The target is protein OPG091 from monkeypox virus: MDPVNFIKTYAPRGSIIFINYAMSLTSHLNPSIEKHVGIYYGTLLSEHLVVESTYRKGVRIVPLDRFFEGYLSAKVYMLENIQVMKIAADMSLTLLGIPYGFGHDRMYCFKLVAECYKNAGIDTSSKRILGKDIFLSQNFTDDNRWIKIYDSNNLTFWQIDYLKG

Our starting nanobody, numbered sequentially along the chain: EVQLVESGGGLVQPGRSLTLSCAASGFTFGPPYMGWYRQAPGKQRELVAAIVGERPFYADSVKGRFTISRDNAKNSIYLQMNSLRPEDTALYYCALLNKDDDDPDGYWKLYWGQGTQVTVSS

Structure prediction before any mutation:
């Protein structure tokens, strides 16, 4: 099952979506995976939407299909407490328009998620780098409160059964 | 076209109260998000208070002093500002989230009013 159909069908509002995509071809020395995260807002006028922060646009809300353009892999995480997730999803709209960056008044992608969930009562651990507290993907994925519900790199249930047969 | 008209700003002494109003029109459906922002000279625009559906959110600097409310029948939001301080001096903007009519990809964006000035000084 592709990640877009999975999210539309199963993911609660407030789910966090980690995606990886390749660096541009102009970066030839070591291909690397660029990590990104968004928070699943849910639907408006039957459109499935994600809040994210991007270098060019800062904090914005985009269609789920556009969020996934060019992805290589995706993982989706949720919390046990759905009410906390709803609050975080609602909070994400209050951050629209904040510019991208690492300064106090800026918002990079992992900080966006951490801020939404802090307001909902979930403190995310950070890593201290050059005297600053920085959020990385592992601050979520290594936290056992976050439940992985989708991983595009794992065999689907259907593929696993087929291969065993 | 989305239109937002703010009113209620003015010059007041510290400790006094003001009520701001914002009337909205021209949206394709009831906006899921409306909010009040402010911008002091030389500073970035910042959120003051917002309503997402029925859920209010407040900046820490105004919690307990400001109250946001919404009148769906009039398509309006209000900001009751009590115990005003000189630091609250700013141009106050109303904003709402709506679909961007000019975006062929269907992106959503914030639409802004012209702002109403609030000045708190002795």
């Amino acid at each position: 099952m592709d990640p877009v159909n999975f999210i539309k069908t199963y993911a609660p509002r407030g789910s966090i979506i980690f995606i990886n995509y390749a660096m541009s071809l102009t970066s030839h020395l070591n291909p690397s995976i660029e990590k990104h995260v968004g928070i699943y807002y849910g639907t408006l006028l039957s459109e499935h939407l994600v809040v994210e922060s991007t270098y060019r646009k800062g904090v914005r809300i985009v269609p789920l299909d556009r969020f996934f353009e060019g992805y290589l892999s995706a993982k989706v995480y949720m919390l046990e407490n759905i009410q906390v997730m709803k609050i975080a999803a609602d909070m994400s709209l209050t951050l629209l328009g904040i510019p991208y960056g690492f300064g106090h008044d800026r918002m990079y992608c992992f900080k966006l998620v951490a801020e939404c969930y802090k307001n909902a009562g979930i403190d995310t651990s950070s890593k201290r780098i050059l005297g600053k507290d920085i959020f990385l993907s592992q601050n979520f994925t290594d936290d056992n409160r976050w439940i992985k519900i989708y991983d595009s790199n794992n065999l689907t249930f259907w593929q696993i059964d087929y291969l065993k047969g | 076209e989305v239109q937002l008209v703010e009113s209620g700003g003015g010059l007041v002494q510290p400790g006094r109260s003001l009520t701001l109003s914002c009337a909205a029109s021209g949206f394709t459906f009831g906006p899921p998000y409306m909010g009040w922002y402010r911008q002091a000279p030389g500073k970035q625009r910042e959120l003051v208070a917002a309503i997402v559906g029925e859920r209010p959110f407040y900046a820490d600097s105004v919690k307990g002093r400001f109250t946001i409310s919404r009148d769906n029948a009039k398509n309006s939001i209000y900001l009751q500002m009590n115990s005003l301080r000189p630091e609250d001096t700013a141009l106050y903007y109303c904003a709402l989230l709506n679909k961007d009519d000019d975006d062929p990809d269907g992106y959503w964006k914030l639409y802004w009013g012209q702002g109403t000035q609030v000045t708190v000084s002795s």

All structures and outcomes here are computed predictions and may not reflect real binding.

We begin with V52I in the binder's CDR2, and with it the predicted complex appears less stable than the start. Valine rests against target D90 and L93, while isoleucine keeps only D90. Nearby, binder R55 and F57 also lose contacts, so the extra bulk may displace its neighbours.

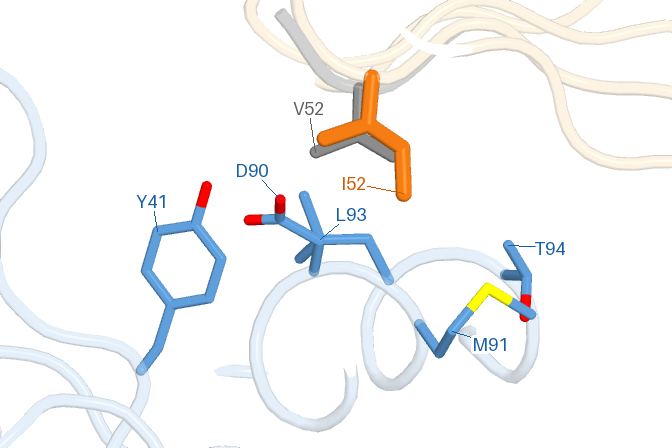
V52I beside target Y41, D90, M91, L93 and T94, with the old side chain gray, the new orange and the target blue. The close-ups each come from a single predicted structure, whose polar contacts are dashed; the description keeps to bonds found in a majority of the models.

Next, P32A, F57K and W108F together seem to hurt predicted binding. Alanine only grazes target L44, lysine gives up packing against target D90, and phenylalanine, lacking tryptophan's ring NH, loses the hydrogen bond to target E47. The salt bridges from binder R55 and K99 also go. We cannot blame any one mutation.

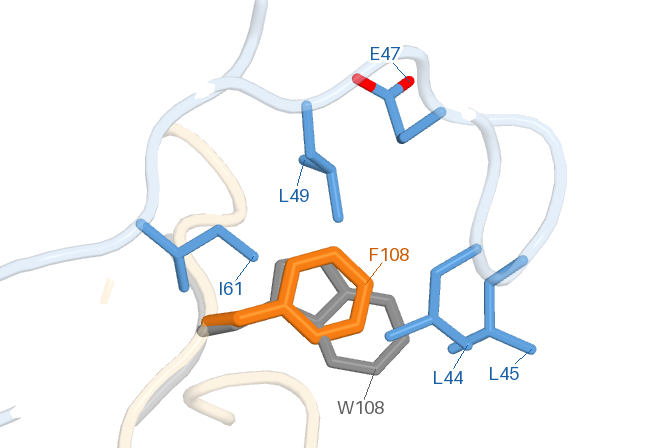
W108F among target L44, L45, E47, L49 and I61.

For F29S, P32N and F57K, the verdict is little change in predicted binding. The two new CDR1 residues still touch target L45 and L44, respectively. Lysine trades phenylalanine's broad packing for contact with target T94 and a hydrogen bond to N119. Binder R55 again loses its salt bridge, so that loss need not be decisive.

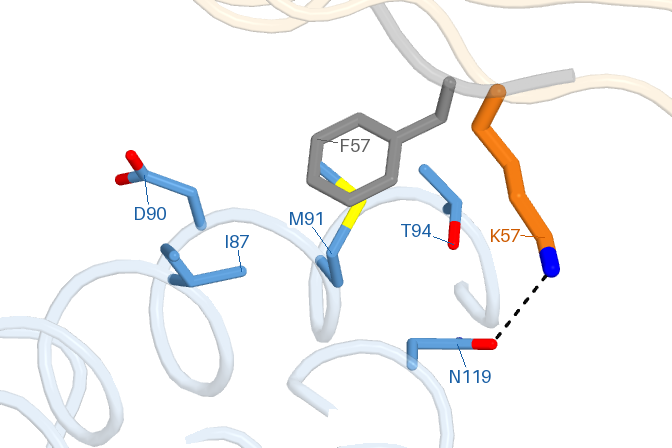
F57K beside target I87, D90, M91, T94 and N119.

Carrying F57N alone, the modelled complex appears far less stable than the current lead, still our starting design. Phenylalanine covers target D90, M91, T94 and N119; with asparagine, the binder cannot be placed reliably. Perhaps this helical patch needs nonpolar surface, which lysine's long stem can partly supply.

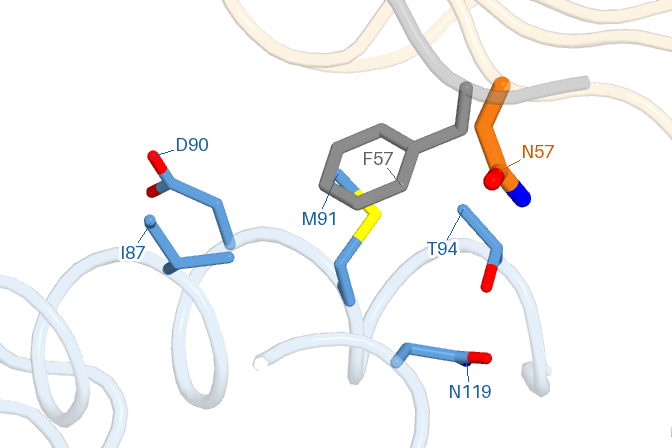
F57N with target I87, D90, M91, T94 and N119.

The G106D mutation in CDR3 seems to help predicted binding slightly. Glycine only brushes target E47 and P63, whereas aspartate forms a salt bridge with target K57, a plausible source of the gain. The backbone of binder P104 also gains a hydrogen bond to target R66. We carry G106D forward.

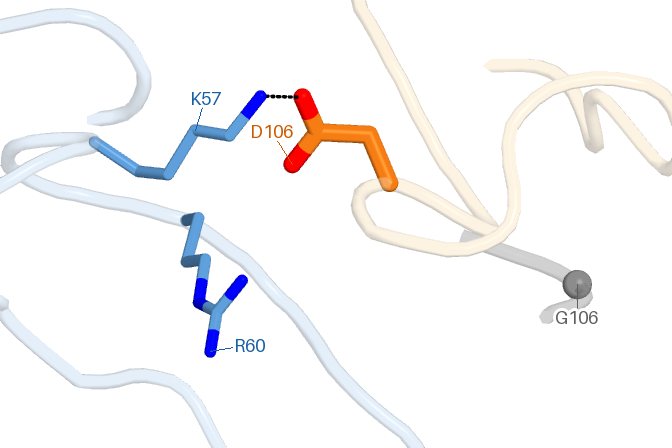
G106D near target K57 and R60, with the old binder laid onto the new pose.

For Y33S, V52Q and L97W, the prediction is much weaker binding. The original residues, one from each CDR, all meet target L93, and the mutant has no dependable pose. Disrupting that shared hydrophobic contact could be responsible, though we cannot separate the mutations.

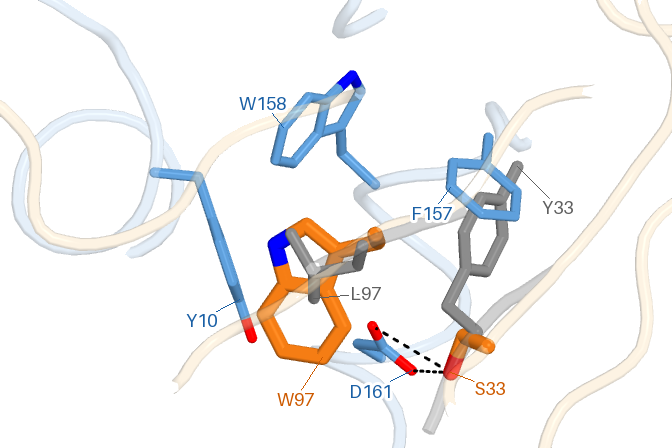
L97W and Y33S with target Y10, F157, W158 and D161, the old binder laid onto the new pose.

With F29M in CDR1, the predicted complex appears about as stable as the current lead. Methionine leans on target L45 as phenylalanine does, suggesting that this contact needs no aromatic ring. We keep F29.

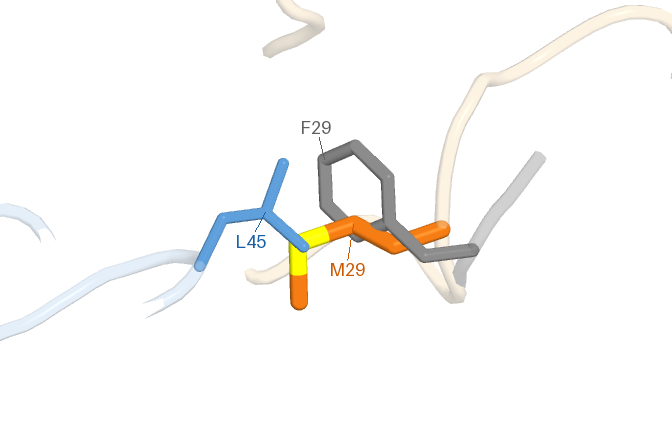
F29M beside target L45.

The V52H step seems to hurt predicted binding. Histidine retains target D90 and L93 and adds a hydrogen bond to Y41. But binder R55 and L97 lose packing, and binder D106 approaches the like-charged target E47. A larger residue here may again unsettle the wider interface.

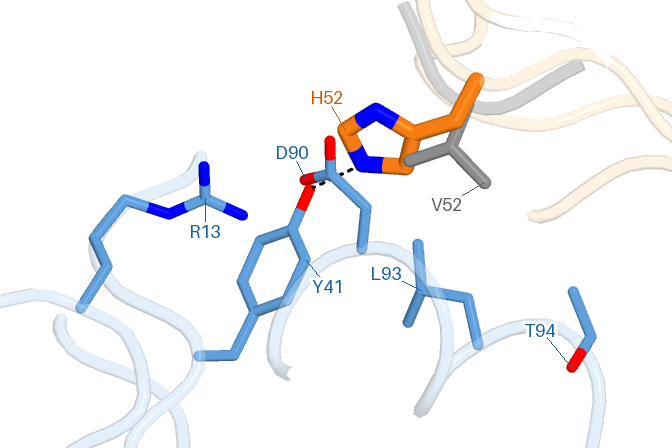
V52H among target R13, Y41, D90, L93 and T94.

On F29S, R55K and W108F, the verdict is a large loss in predicted binding. Serine lets go of target L45, lysine keeps the salt bridge to target D90 but leaves I87, and phenylalanine drops the hydrogen bond to target E47. Binder V52 and L97 also come away from target L93. These losses may add up.

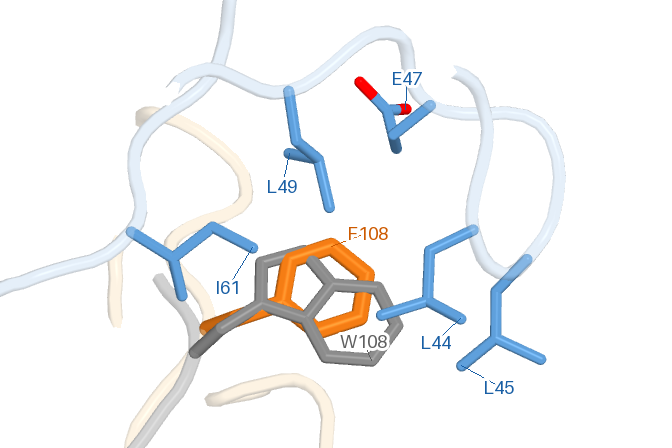
W108F beside target L44, L45, E47, L49 and I61.

Carrying Y33F, F57I and D106N, the modelled complex appears less stable than the current lead. Binder position 33 still meets target L93 and T94 without its hydroxyl. Isoleucine, however, misses target D90, and neutral asparagine cannot form the salt bridge to target K57. Either could contribute, as could binder R55 losing its contacts.

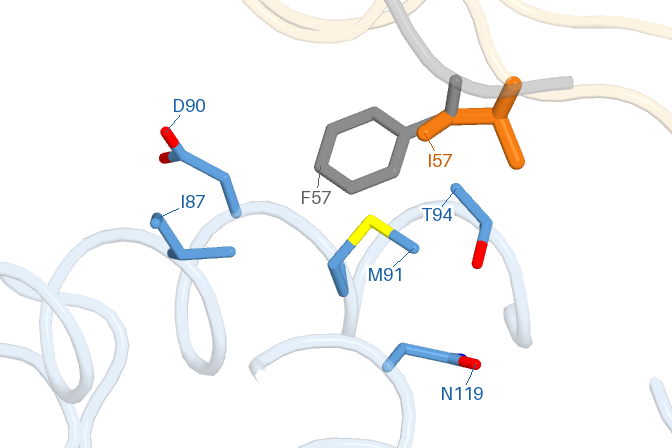
F57I facing target I87, D90, M91, T94 and N119.

The combination P32F, K99N and W108L seems to leave predicted binding about the same. Asparagine loses the salt bridge to target E47, and leucine exchanges tryptophan's contacts for target I61 alone. Binder D106 loses its salt bridge too. Meanwhile, phenylalanine reaches beyond target L44 to Y41 and L93, perhaps compensating. The current lead stays.

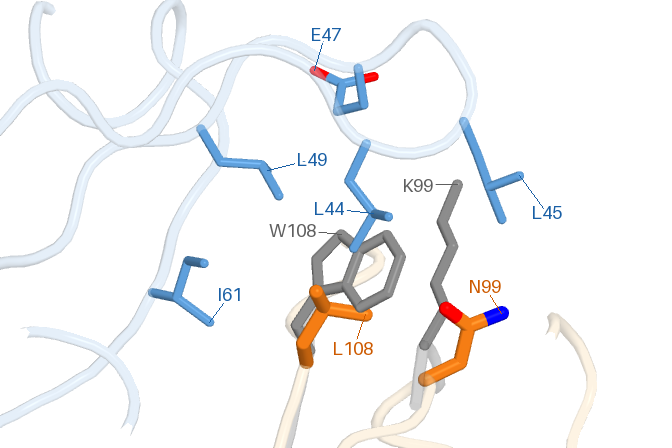
W108L and K99N near target L44, L45, E47, L49 and I61.

For P32Y, Y33M and G53D, the prediction is stronger binding, and we keep all three. Tyrosine preserves proline's contact with target L44, methionine holds target L93 but releases T94, and position 53 still makes no lasting contact. In the binder's framework, Y37 gains a hydrogen bond to the backbone of target T94. That may help, but the mutated residues' own contacts do not explain the gain.

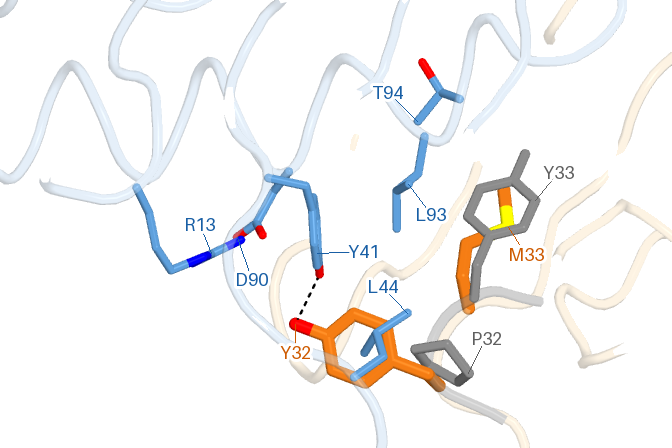
P32Y and Y33M with target R13, Y41, L44, D90, L93 and T94.

With Y32N, the predicted complex appears more stable than the current lead, and we adopt it. Asparagine stays against target L44 and adds a hydrogen bond to target Y41. No other contact changes, so this bond from the small amide is the likely reason.

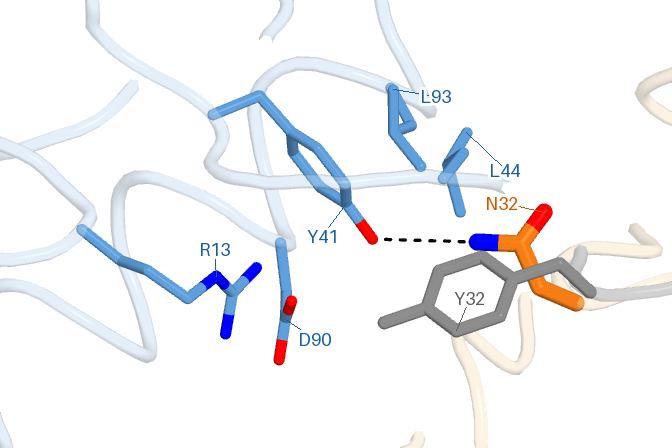
Y32N among target R13, Y41, L44, D90 and L93.

The V52Y mutation seems to hurt predicted binding severely. Valine sits against target D90 and L93, while tyrosine leaves us without a trustworthy pose. Every replacement tried here is larger than valine, which suggests that space is tight.

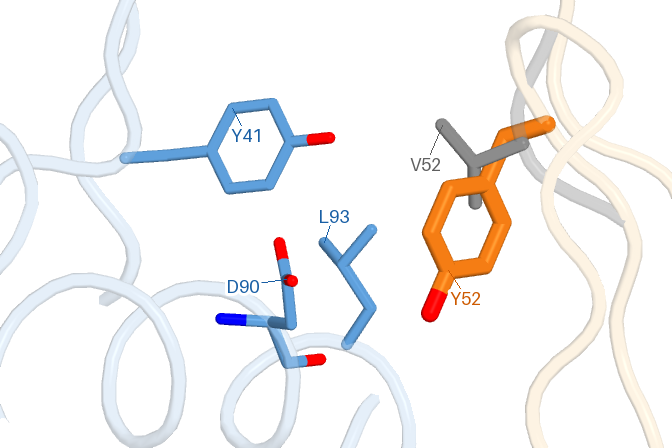
V52Y near target Y41, D90 and L93, with the old binder laid onto the new pose.

Our best design therefore carries P32N, Y33M, G53D and G106D, and is predicted to bind far better than the start, with a confidently modelled interface: EVQLVESGGGLVQPGRSLTLSCAASGFTFGPNMMGWYRQAPGKQRELVAAIVDERPFYADSVKGRFTISRDNAKNSIYLQMNSLRPEDTALYYCALLNKDDDDPDDYWKLYWGQGTQVTVSS

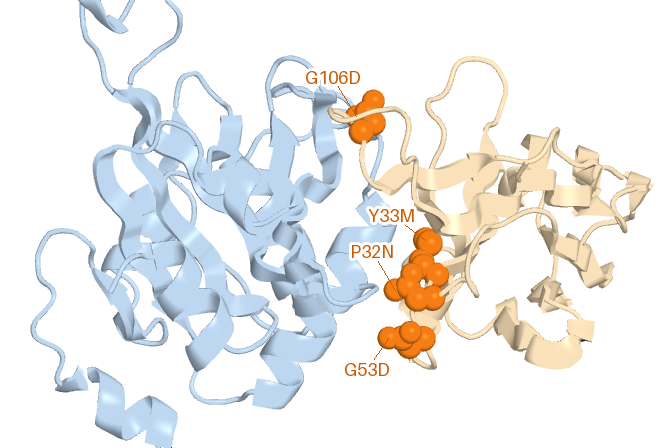
The final complex, with the target pale blue, the binder pale orange and side chains that differ from the start as orange spheres.

So what does this target want? Against its helical face around D90, L93 and T94, the predictions favor nonpolar binder residues: compact V52 and broad F57, accompanied by M33 and L97. They also favor well-placed polar partners, with binder N32 bonding to target Y41 and, more modestly, acidic D106 pairing with target K57.

Binder W108 covers target L44, L45 and L49, while binder R55 and K99 pair with target D90 and E47. Each of these interactions, though, is lost in some combination without a net predicted cost, and binder position 29 tolerates methionine.

The predictions argue most clearly against enlarging binder position 52 or putting a short polar residue such as asparagine at 57. W108F also deserves caution, although we see it only alongside other mutations.